# Mutating a minibinder against an HTH asnC-type domain-containing protein

A single tryptophan occurs in the sequence of the target, an HTH asnC-type domain-containing protein, and it lies in a strand at the site considered here. Neighbouring helices and loops complete the surface offered to an 87-residue minibinder. All structures and binding outcomes below are predictions, with no affinity experiment behind them.

Target sequence: MASQKSLELDAFDIAILNAVQRCYTTPLRVIGEEVNLSTAAVQRRIKRMEEAGVIVGNVAVVDPERVGKPITVIVEVHAERTNTAAVAALKKALSGPEVQQCYYVTGEADFVLILNVATMTEYEALARRLFDDNDNIKWYHTAVVLNRVKVGLEVPLG

Starting binder sequence: SNYGSSLEIYEKDGYVYVRFESDSPAIRLAVYLLAKNSGGEVGHEGNVVYIKYPADNEKLRRFVELLDKYPPEEVLKMFRGDMTGKR

This is the structural model for those sequences.
């Protein structure tokens, strides 16, 4: 959904965004003390940023290893057909609930996916369904993650 | 080092049979995929990956020789890009 109106962010908005990216449930009063604004001012700015699509969600971040999905893989996917309809279909096929992240990228690959699975058997079945059985996938490459050095969604804002 | 990993190698009738055991599921999957995509017949059960390959498969011979001598994580970094499917 494209918004026609662009929100200009000031230094207070940036400070609030940094605070909520660290912990979205921080009480608004505490955020206000941190950024030198009243609770009401913080609340209004957060609401405005949510309405403008600057803040697009708030979710728990889960450690896959602690929930029984210790295998993380990064998969590069190369399409056979690159016309608009074929790419749109592939974007839909590769963005289902089993896929943690999916990016349409430049370079040799067309997509990069992040997957978390419990077992080798689970990955084999998932790869068969997502990749082997899709006739618009020419090849895919699996990089098995040996160590999750840094994983997060935080956007550095200065 | 072989923290929770071990390797047994057996050669017969022009084939090499490998039993690779590891307590790391990521390392098991990586070894499995590398062997599968490099011309090996592969299987797995529990913490073990089984590999069968023709003795003249120089890539897998080298891979297995290195697995016998060095930590699997280091060996896997030597064999970039070999986990490609659908080629």
């Amino acid at each position: 959904m494209a918004s026609q109106k662009s929100l200009e962010l000031d230094a207070f908005d940036i400070a609030i965004l940094n605070a909520v990216q660290r912990c979205y449930t921080t009480p608004l009063r505490v955020i206000g003390e941190e950024v030198n604004l009243s609770t009401a001012a913080v609340q209004r700015r957060i609401k405005r940023m949510e309405e403008a699509g600057v803040i697009v969600g708030n979710v728990a971040v889960v450690d896959p290893e602690r929930v029984g999905k210790p295998i993380t893989v990064i998969v590069e996917v190369h399409a056979e057909r690159t016309n608009t309809a074929a790419v749109a279909a592939l974007k839909k096929a590769l963005s289902g609930p089993e896929v943690q992240q999916c990016y349409y990228v430049t370079g040799e690959a067309d997509f990069v996916l992040i997957l978390n699975v419990a077992t080798m058997t689970e990955y084999e079945a998932l790869a068969r369904r997502l990749f082997d059985d899709n006739d618009n996938i020419k090849w895919y490459h699996t990089a098995v993650v040996l160590n999750r050095v840094k994983v997060g969604l935080e956007v550095p804002l200065g | 080092s072989n923290y929770g990993s071990s390797l047994e190698i057996y050669e017969k009738d022009g084939y090499v049979y490998v039993r690779f055991e590891s307590d790391s599921p990521a390392i098991r999957l990586a070894v499995y995929l590398l062997a599968k995509n490099s011309g090996g017949e592969v299987g797995h059960e529990g913490n073990v990956v089984y590999i069968k390959y023709p003795a003249d498969n120089e890539k897998l011979r080298r891979f297995v020789e290195l697995l016998d001598k060095y930590p699997p994580e280091e060996v896997l970094k030597m064999f970039r890009g070999d986990m490609t499917g659908k080629r």

In the starting model, the binder's first helix lays P25, L29, A30, Y32 and L33 against a largely nonpolar target surface that includes I71, M120, Y123 and V144. Binder M83 and G85 pair through their backbones with target T142 and Y140. Each step mutates the current lead, initially this design, and is compared with it.

## Step 1: R28K

Binder R28, in the first helix, only grazes target M120 before its change to lysine. The variant is inferior by the score and is not kept. It cannot be placed on the target with confidence, and so slight an original contact does not explain why exchanging two positive residues matters.

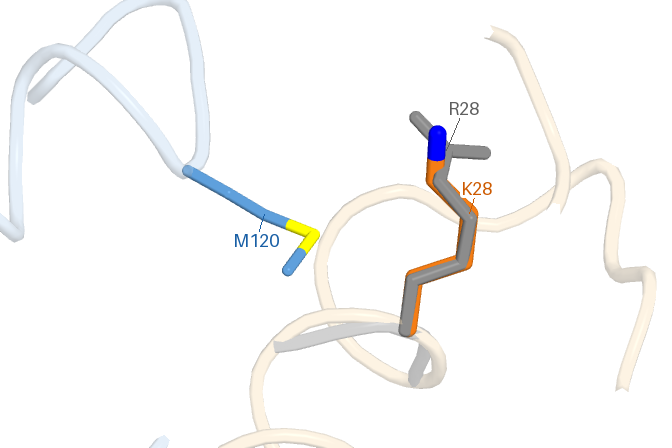
R28K beside target M120, with the old side chain gray, the new one orange and target residues blue. Throughout, dashed lines are the polar contacts of just the one model drawn; some don't hold up in repeat predictions, and the text doesn't count them.

## Step 2: R80N

Asparagine replaces R80, a residue of the binder's third helix with no lasting target contact. Predicted binding is improved, and the variant becomes the current lead. N80 has no steady partner in this model either, but binder R87 now meets target K138 and hydrogen-bonds to the backbone of I137. The benefit may be indirect, with a shorter, neutral side chain letting the binder's tail settle.

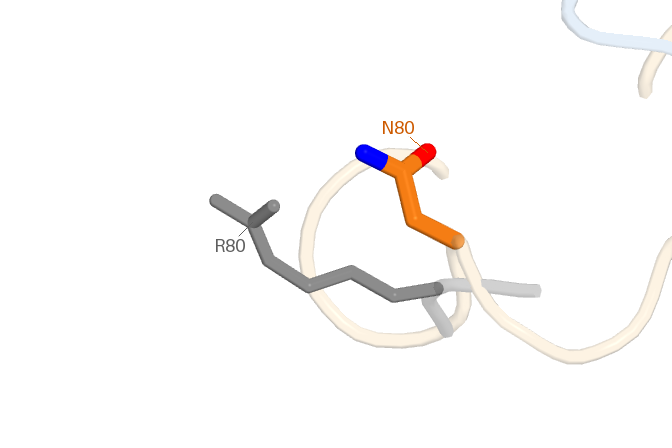
R80N, with no target residue close enough to be drawn.

## Step 3: A30D

In the first helix, binder A30 rests against target V144. Changing it to aspartate is predicted to destabilize the complex severely, and the lead is retained. No reliable pose emerges. A carboxylate pressed against valine would probably lose its water without gaining a polar partner, a cost that alanine avoids.

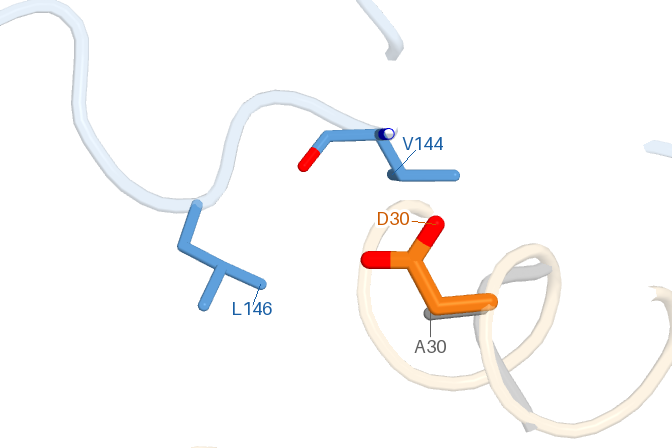
A30D near target V144 and L146, with the variant laid onto the earlier design's pose.

## Step 4: H44I

From the binder's third strand, H44 contacts target M120 and T121 and hydrogen-bonds to E124. The isoleucine variant comes out far behind in the prediction and is dropped. I44 keeps only the M120 contact, and binder R87 leaves target K138. A new salt bridge from binder K36 to E124 does not compensate. Histidine likely suits this boundary between nonpolar and charged surface because its ring can both pack and hydrogen-bond.

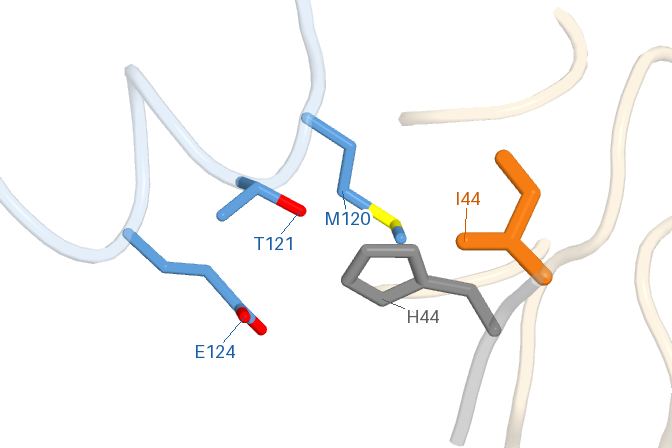
H44I with target M120, T121 and E124.

## Step 5: R28A+G85S

Binder R28 brushes target M120, while G85, in the terminal loop, shares a backbone hydrogen bond with target Y140. With alanine and serine in their places, the design is superior by the score, and both mutations are carried forward. A28 remains at the fringe of M120, whereas S85 preserves the backbone bond and adds packing against Y140. Serine may also restrain the loop, but the two contributions cannot be separated.

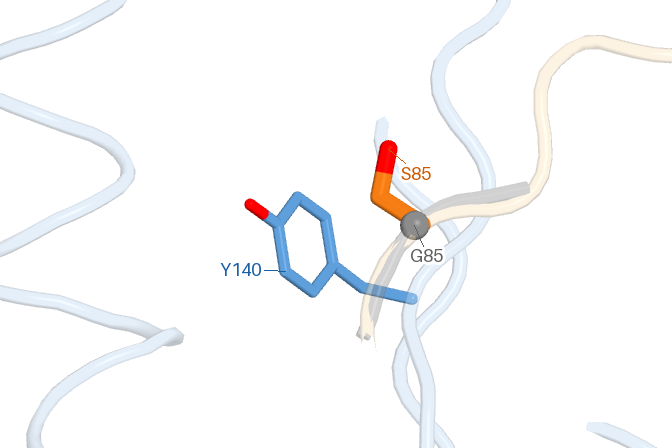
G85S beside target Y140.

## Step 6: K36P+M83R

K36, in the binder's first helix, lightly touches target E124, and M83, in the third, makes the backbone bond to target T142. Proline and arginine together reduce predicted binding, so neither is kept. P36 has no persistent contact, and R83 merely skims the target from Y140 to A143, without the backbone bond. That loss could be responsible, as could proline's tendency to disrupt a helix.

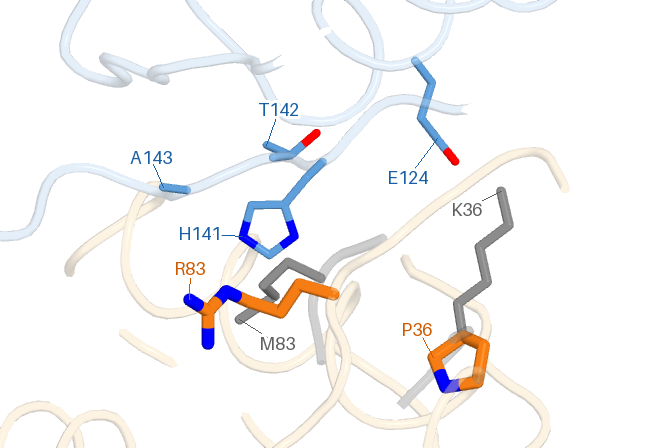
M83R and K36P with target E124, H141, T142 and A143.

## Step 7: V64A

This mutation shortens V64, which sits in the binder's second helix and has no regular contact with the target. Predicted binding is essentially unchanged, and the lead stands. A64 is likewise out of contact, consistent with a position that contributes little to recognition.

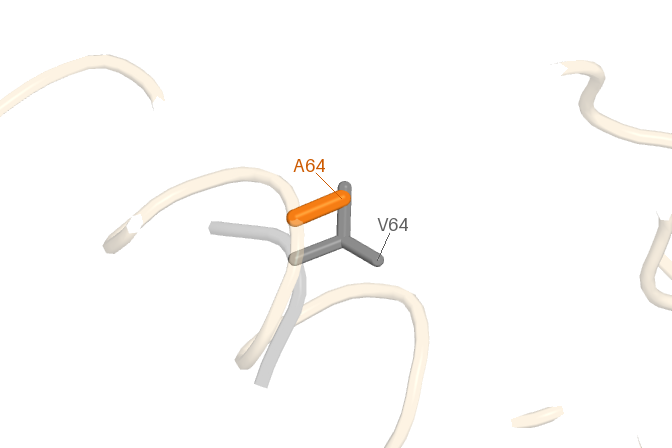
V64A, with no target residue near enough to be shown.

## Step 8: K77L+D82K+K86N

In the binder's third helix, K77 grazes target L146 and D82 has no steady partner. K86, in the tail, hydrogen-bonds to the backbones of target F131, D132, N134 and I137 and lies against D132, I137 and Y140. The triple mutant comes out behind in the prediction and is discarded.

L77 now packs against target L146 and K82 against H141, while binder R87 bonds to the backbones of D132 and N134. N86, however, retains only a faint contact with target K138. Asparagine lacks the reach and charge that let lysine engage several backbone carbonyls, which makes this the likeliest cause, although it is not isolated.

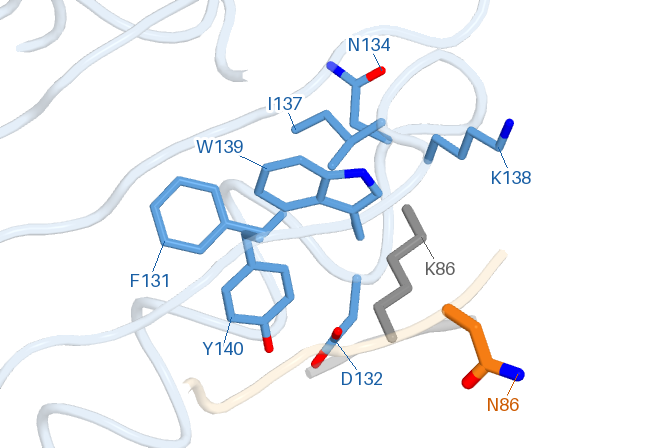
K86N with target F131, D132, N134, I137, K138, W139 and Y140.

## Step 9: A26K+Y32K

Two lysines enter the binder's first helix. They replace A26, which lightly touches target I71, V144 and V145, and Y32, which lies against target M120 and E124 and hydrogen-bonds to the latter. By the score the pair is greatly inferior, and the lead is unaltered. The model yields no trustworthy placement. A long, charged side chain at position 26 plausibly fits poorly among nonpolar residues, though Y32K may contribute.

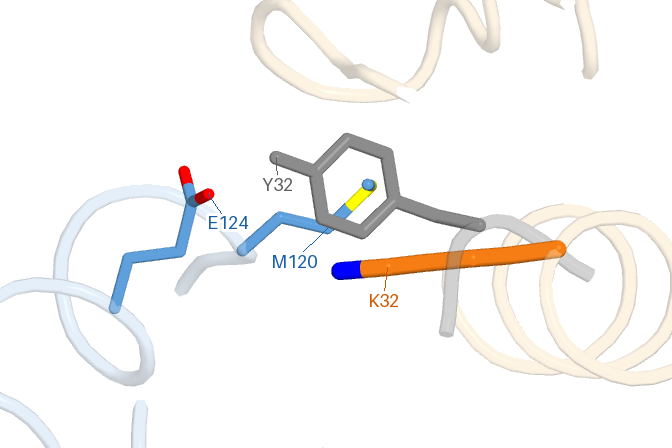
Y32K near target M120 and E124, with the variant laid onto the earlier design's pose.

## Step 10: K77N+R87Q

Both binder residues changed here have marginal contacts, K77 with target L146 and the terminal R87 with target K138. The mutations are predicted to destabilize the complex and are set aside. N77 still just reaches L146. Q87 hydrogen-bonds to the backbones of target F131, D132 and K138 and nestles against D132 and I137. These added contacts do not explain the result, and they show that a busier interface need not be favored.

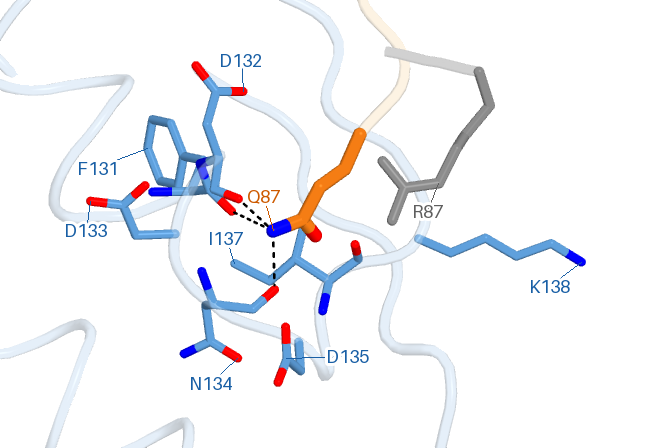
R87Q with target F131, D132, D133, N134, D135, I137 and K138, with the old binder laid onto the new pose.

## Step 11: D82R

Arginine reverses the charge of binder D82, which has no consistent target contact. The prediction comes out about level, so the mutation is not adopted. R82 forms a salt bridge with target E76, binder L33 gains target Y123, and binder T84 shifts its packing from target W139 to H141. If the bridge is exposed to water, it may be worth little.

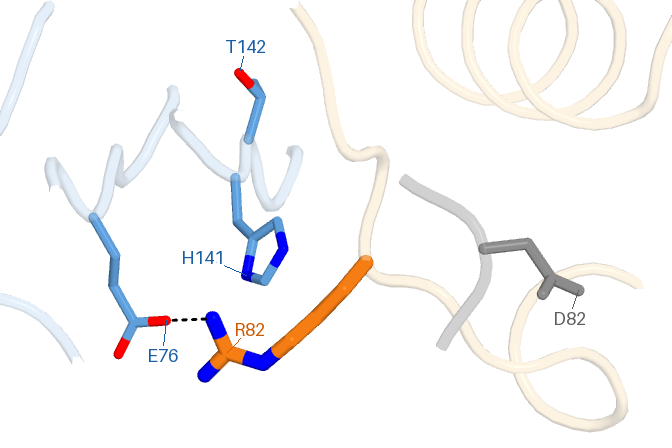
D82R with target E76, H141 and T142, with the old binder laid onto the new pose.

## Step 12: L33I

Binder L33, in the first helix, sits against target T142 and is exchanged for its isomer. The variant comes out ahead in the prediction and takes over as the current lead. I33 contacts both T142 and Y123. Elsewhere, binder I27 meets target L146, Y3 hydrogen-bonds to the L146 backbone, and A28 closes on target M120. Branching nearer the backbone may seat the whole helix more snugly.

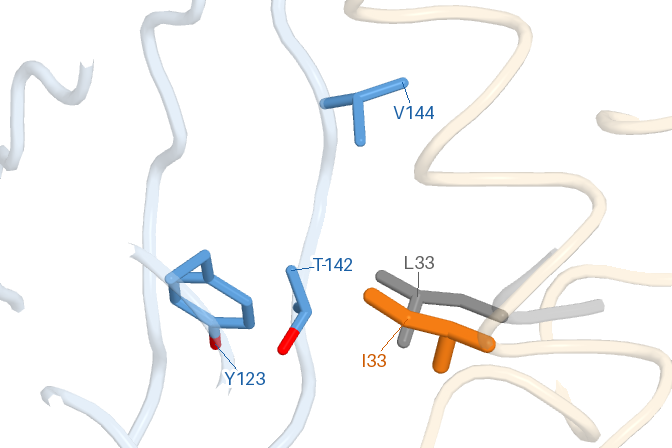
L33I with target Y123, T142 and V144.

## Step 13: Y32S+V64A+M83L

Binder Y32 contacts target M120 and hydrogen-bonds to E124, V64 has no steady partner, and M83 lies against target H141 while bonding to the T142 backbone. Mutating all three leaves predicted binding much the same, and the lead stays. S32 scarcely reaches M120 or E124, and A64 remains out of contact. L83 keeps the backbone bond without the H141 packing. Binder H44 gains packing against E124, perhaps offsetting the missing tyrosine.

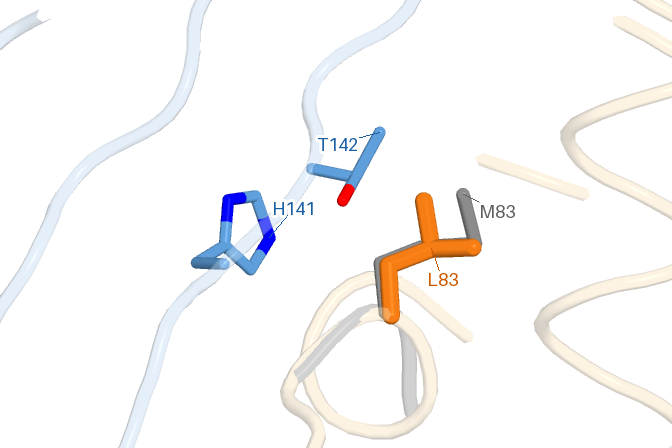
M83L with target H141 and T142.

## Step 14: M83L

Leucine alone now replaces binder M83, the partner of target H141 and T142. The score shows no clear difference, and the methionine is retained. L83 preserves both the packing and the backbone bond, and binder A26 moves against target V144. Either nonpolar side chain appears compatible with the backbone pairing.

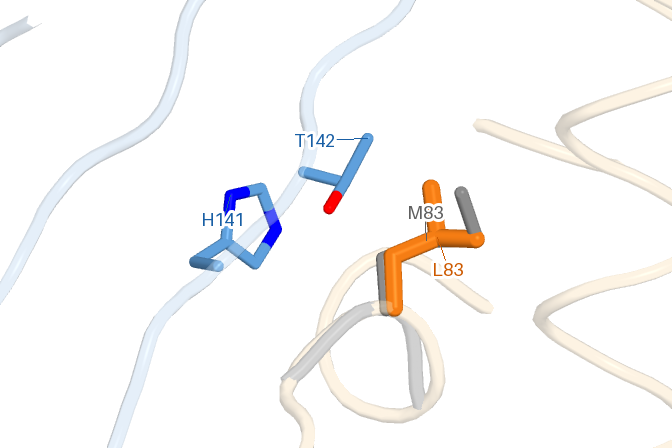
M83L beside target H141 and T142.

## Step 15: Y32S+L34I+M83L

Binder Y32, which contacts target M120 and E124, and M83, which contacts H141 and T142, are mutated along with L34, a first-helix residue without a stable target contact. This combination is predicted to stabilize the complex and becomes the current lead.

S32 only brushes its neighbours, L83 keeps the methionine's contacts, and binder H44 again gains packing against E124. I34 stays clear of the target, so the contacts do not account for the gain. Comparison with steps 13 and 14 hints that L34I adjusts the binder's own packing, but it is never tested alone.

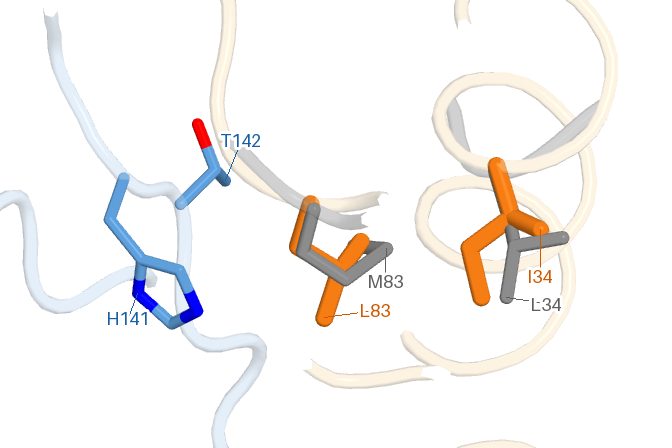
M83L and L34I with target H141 and T142.

## Step 16: I33F+T84R

Binder I33 rests on target Y123 and T142, and T84, in the tail, on target W139. With phenylalanine and arginine, predicted binding is sharply reduced, and both are rejected. F33 keeps Y123 but exchanges T142 for E124. R84 retains W139 and forms a salt bridge with target E108. Binder K86 loses its hold on target F131 and D132, while R87 bonds to the backbones of D132 and N134 and touches D135. Either larger side chain could be displacing the tail.

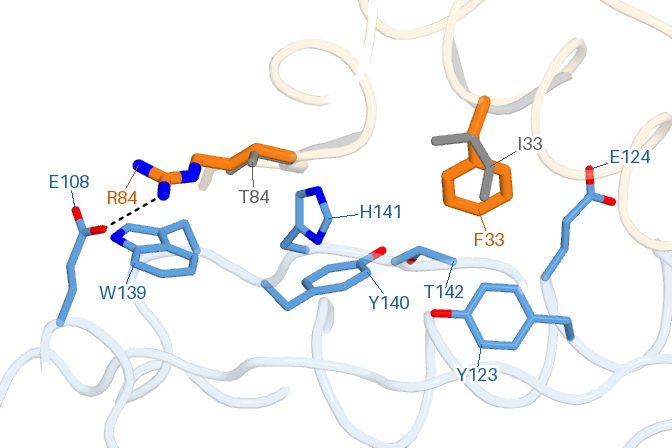
T84R and I33F with target E108, Y123, E124, W139, Y140, H141 and T142.

## The resulting design

The best design is that of step 15, carrying R28A+Y32S+L33I+L34I+R80N+M83L+G85S. It is far superior to the start by the score, and its interface is predicted with confidence. In this model binder N80 hydrogen-bonds to target H141, and binder K36 forms a salt bridge with target E124.

Final binder sequence: SNYGSSLEIYEKDGYVYVRFESDSPAIALAVSIIAKNSGGEVGHEGNVVYIKYPADNEKLRRFVELLDKYPPEEVLKMFNGDLTSKR

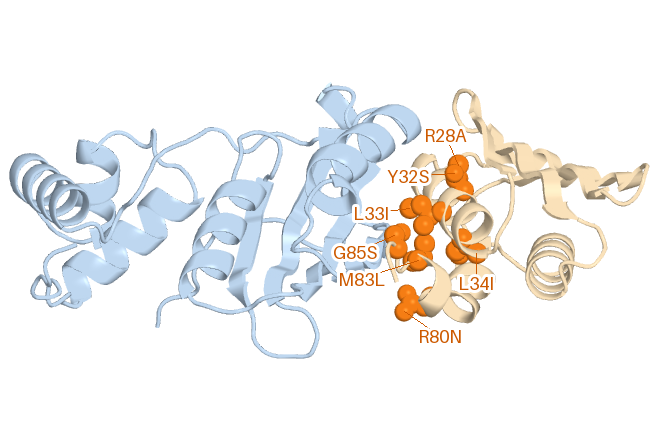
The final complex, with the target pale blue, the binder pale orange and the side chains that differ from the start as orange spheres.

## What the target asks of a binder

The predictions favor a nonpolar helical face, with binder P25, I27, A28, L29, A30 and I33 covering target P70, I71, M120, Y123, T142, V144 and L146. Alanine suits position 30, and isoleucine is preferred to leucine at 33. Beside this patch, histidine at binder position 44 supplies both packing and a hydrogen bond to target E124, whereas the tyrosine at 32 appears dispensable.

The binder's tail is favored when it keeps its backbone pairing with target T142 and Y140, with leucine or methionine at 83 and serine at 85. The best design also has asparagine at 80 and keeps K86 to reach the target backbone from F131 to I137.

The models argue against a negative charge facing target V144 and a purely nonpolar residue at 44. Less certainly, since these mutations come in combinations, they disfavor lysine at 26, proline at 36, arginine at 83, greater bulk at 33 or 84, and shortening K86. Extra peripheral salt bridges bring no evident predicted gain.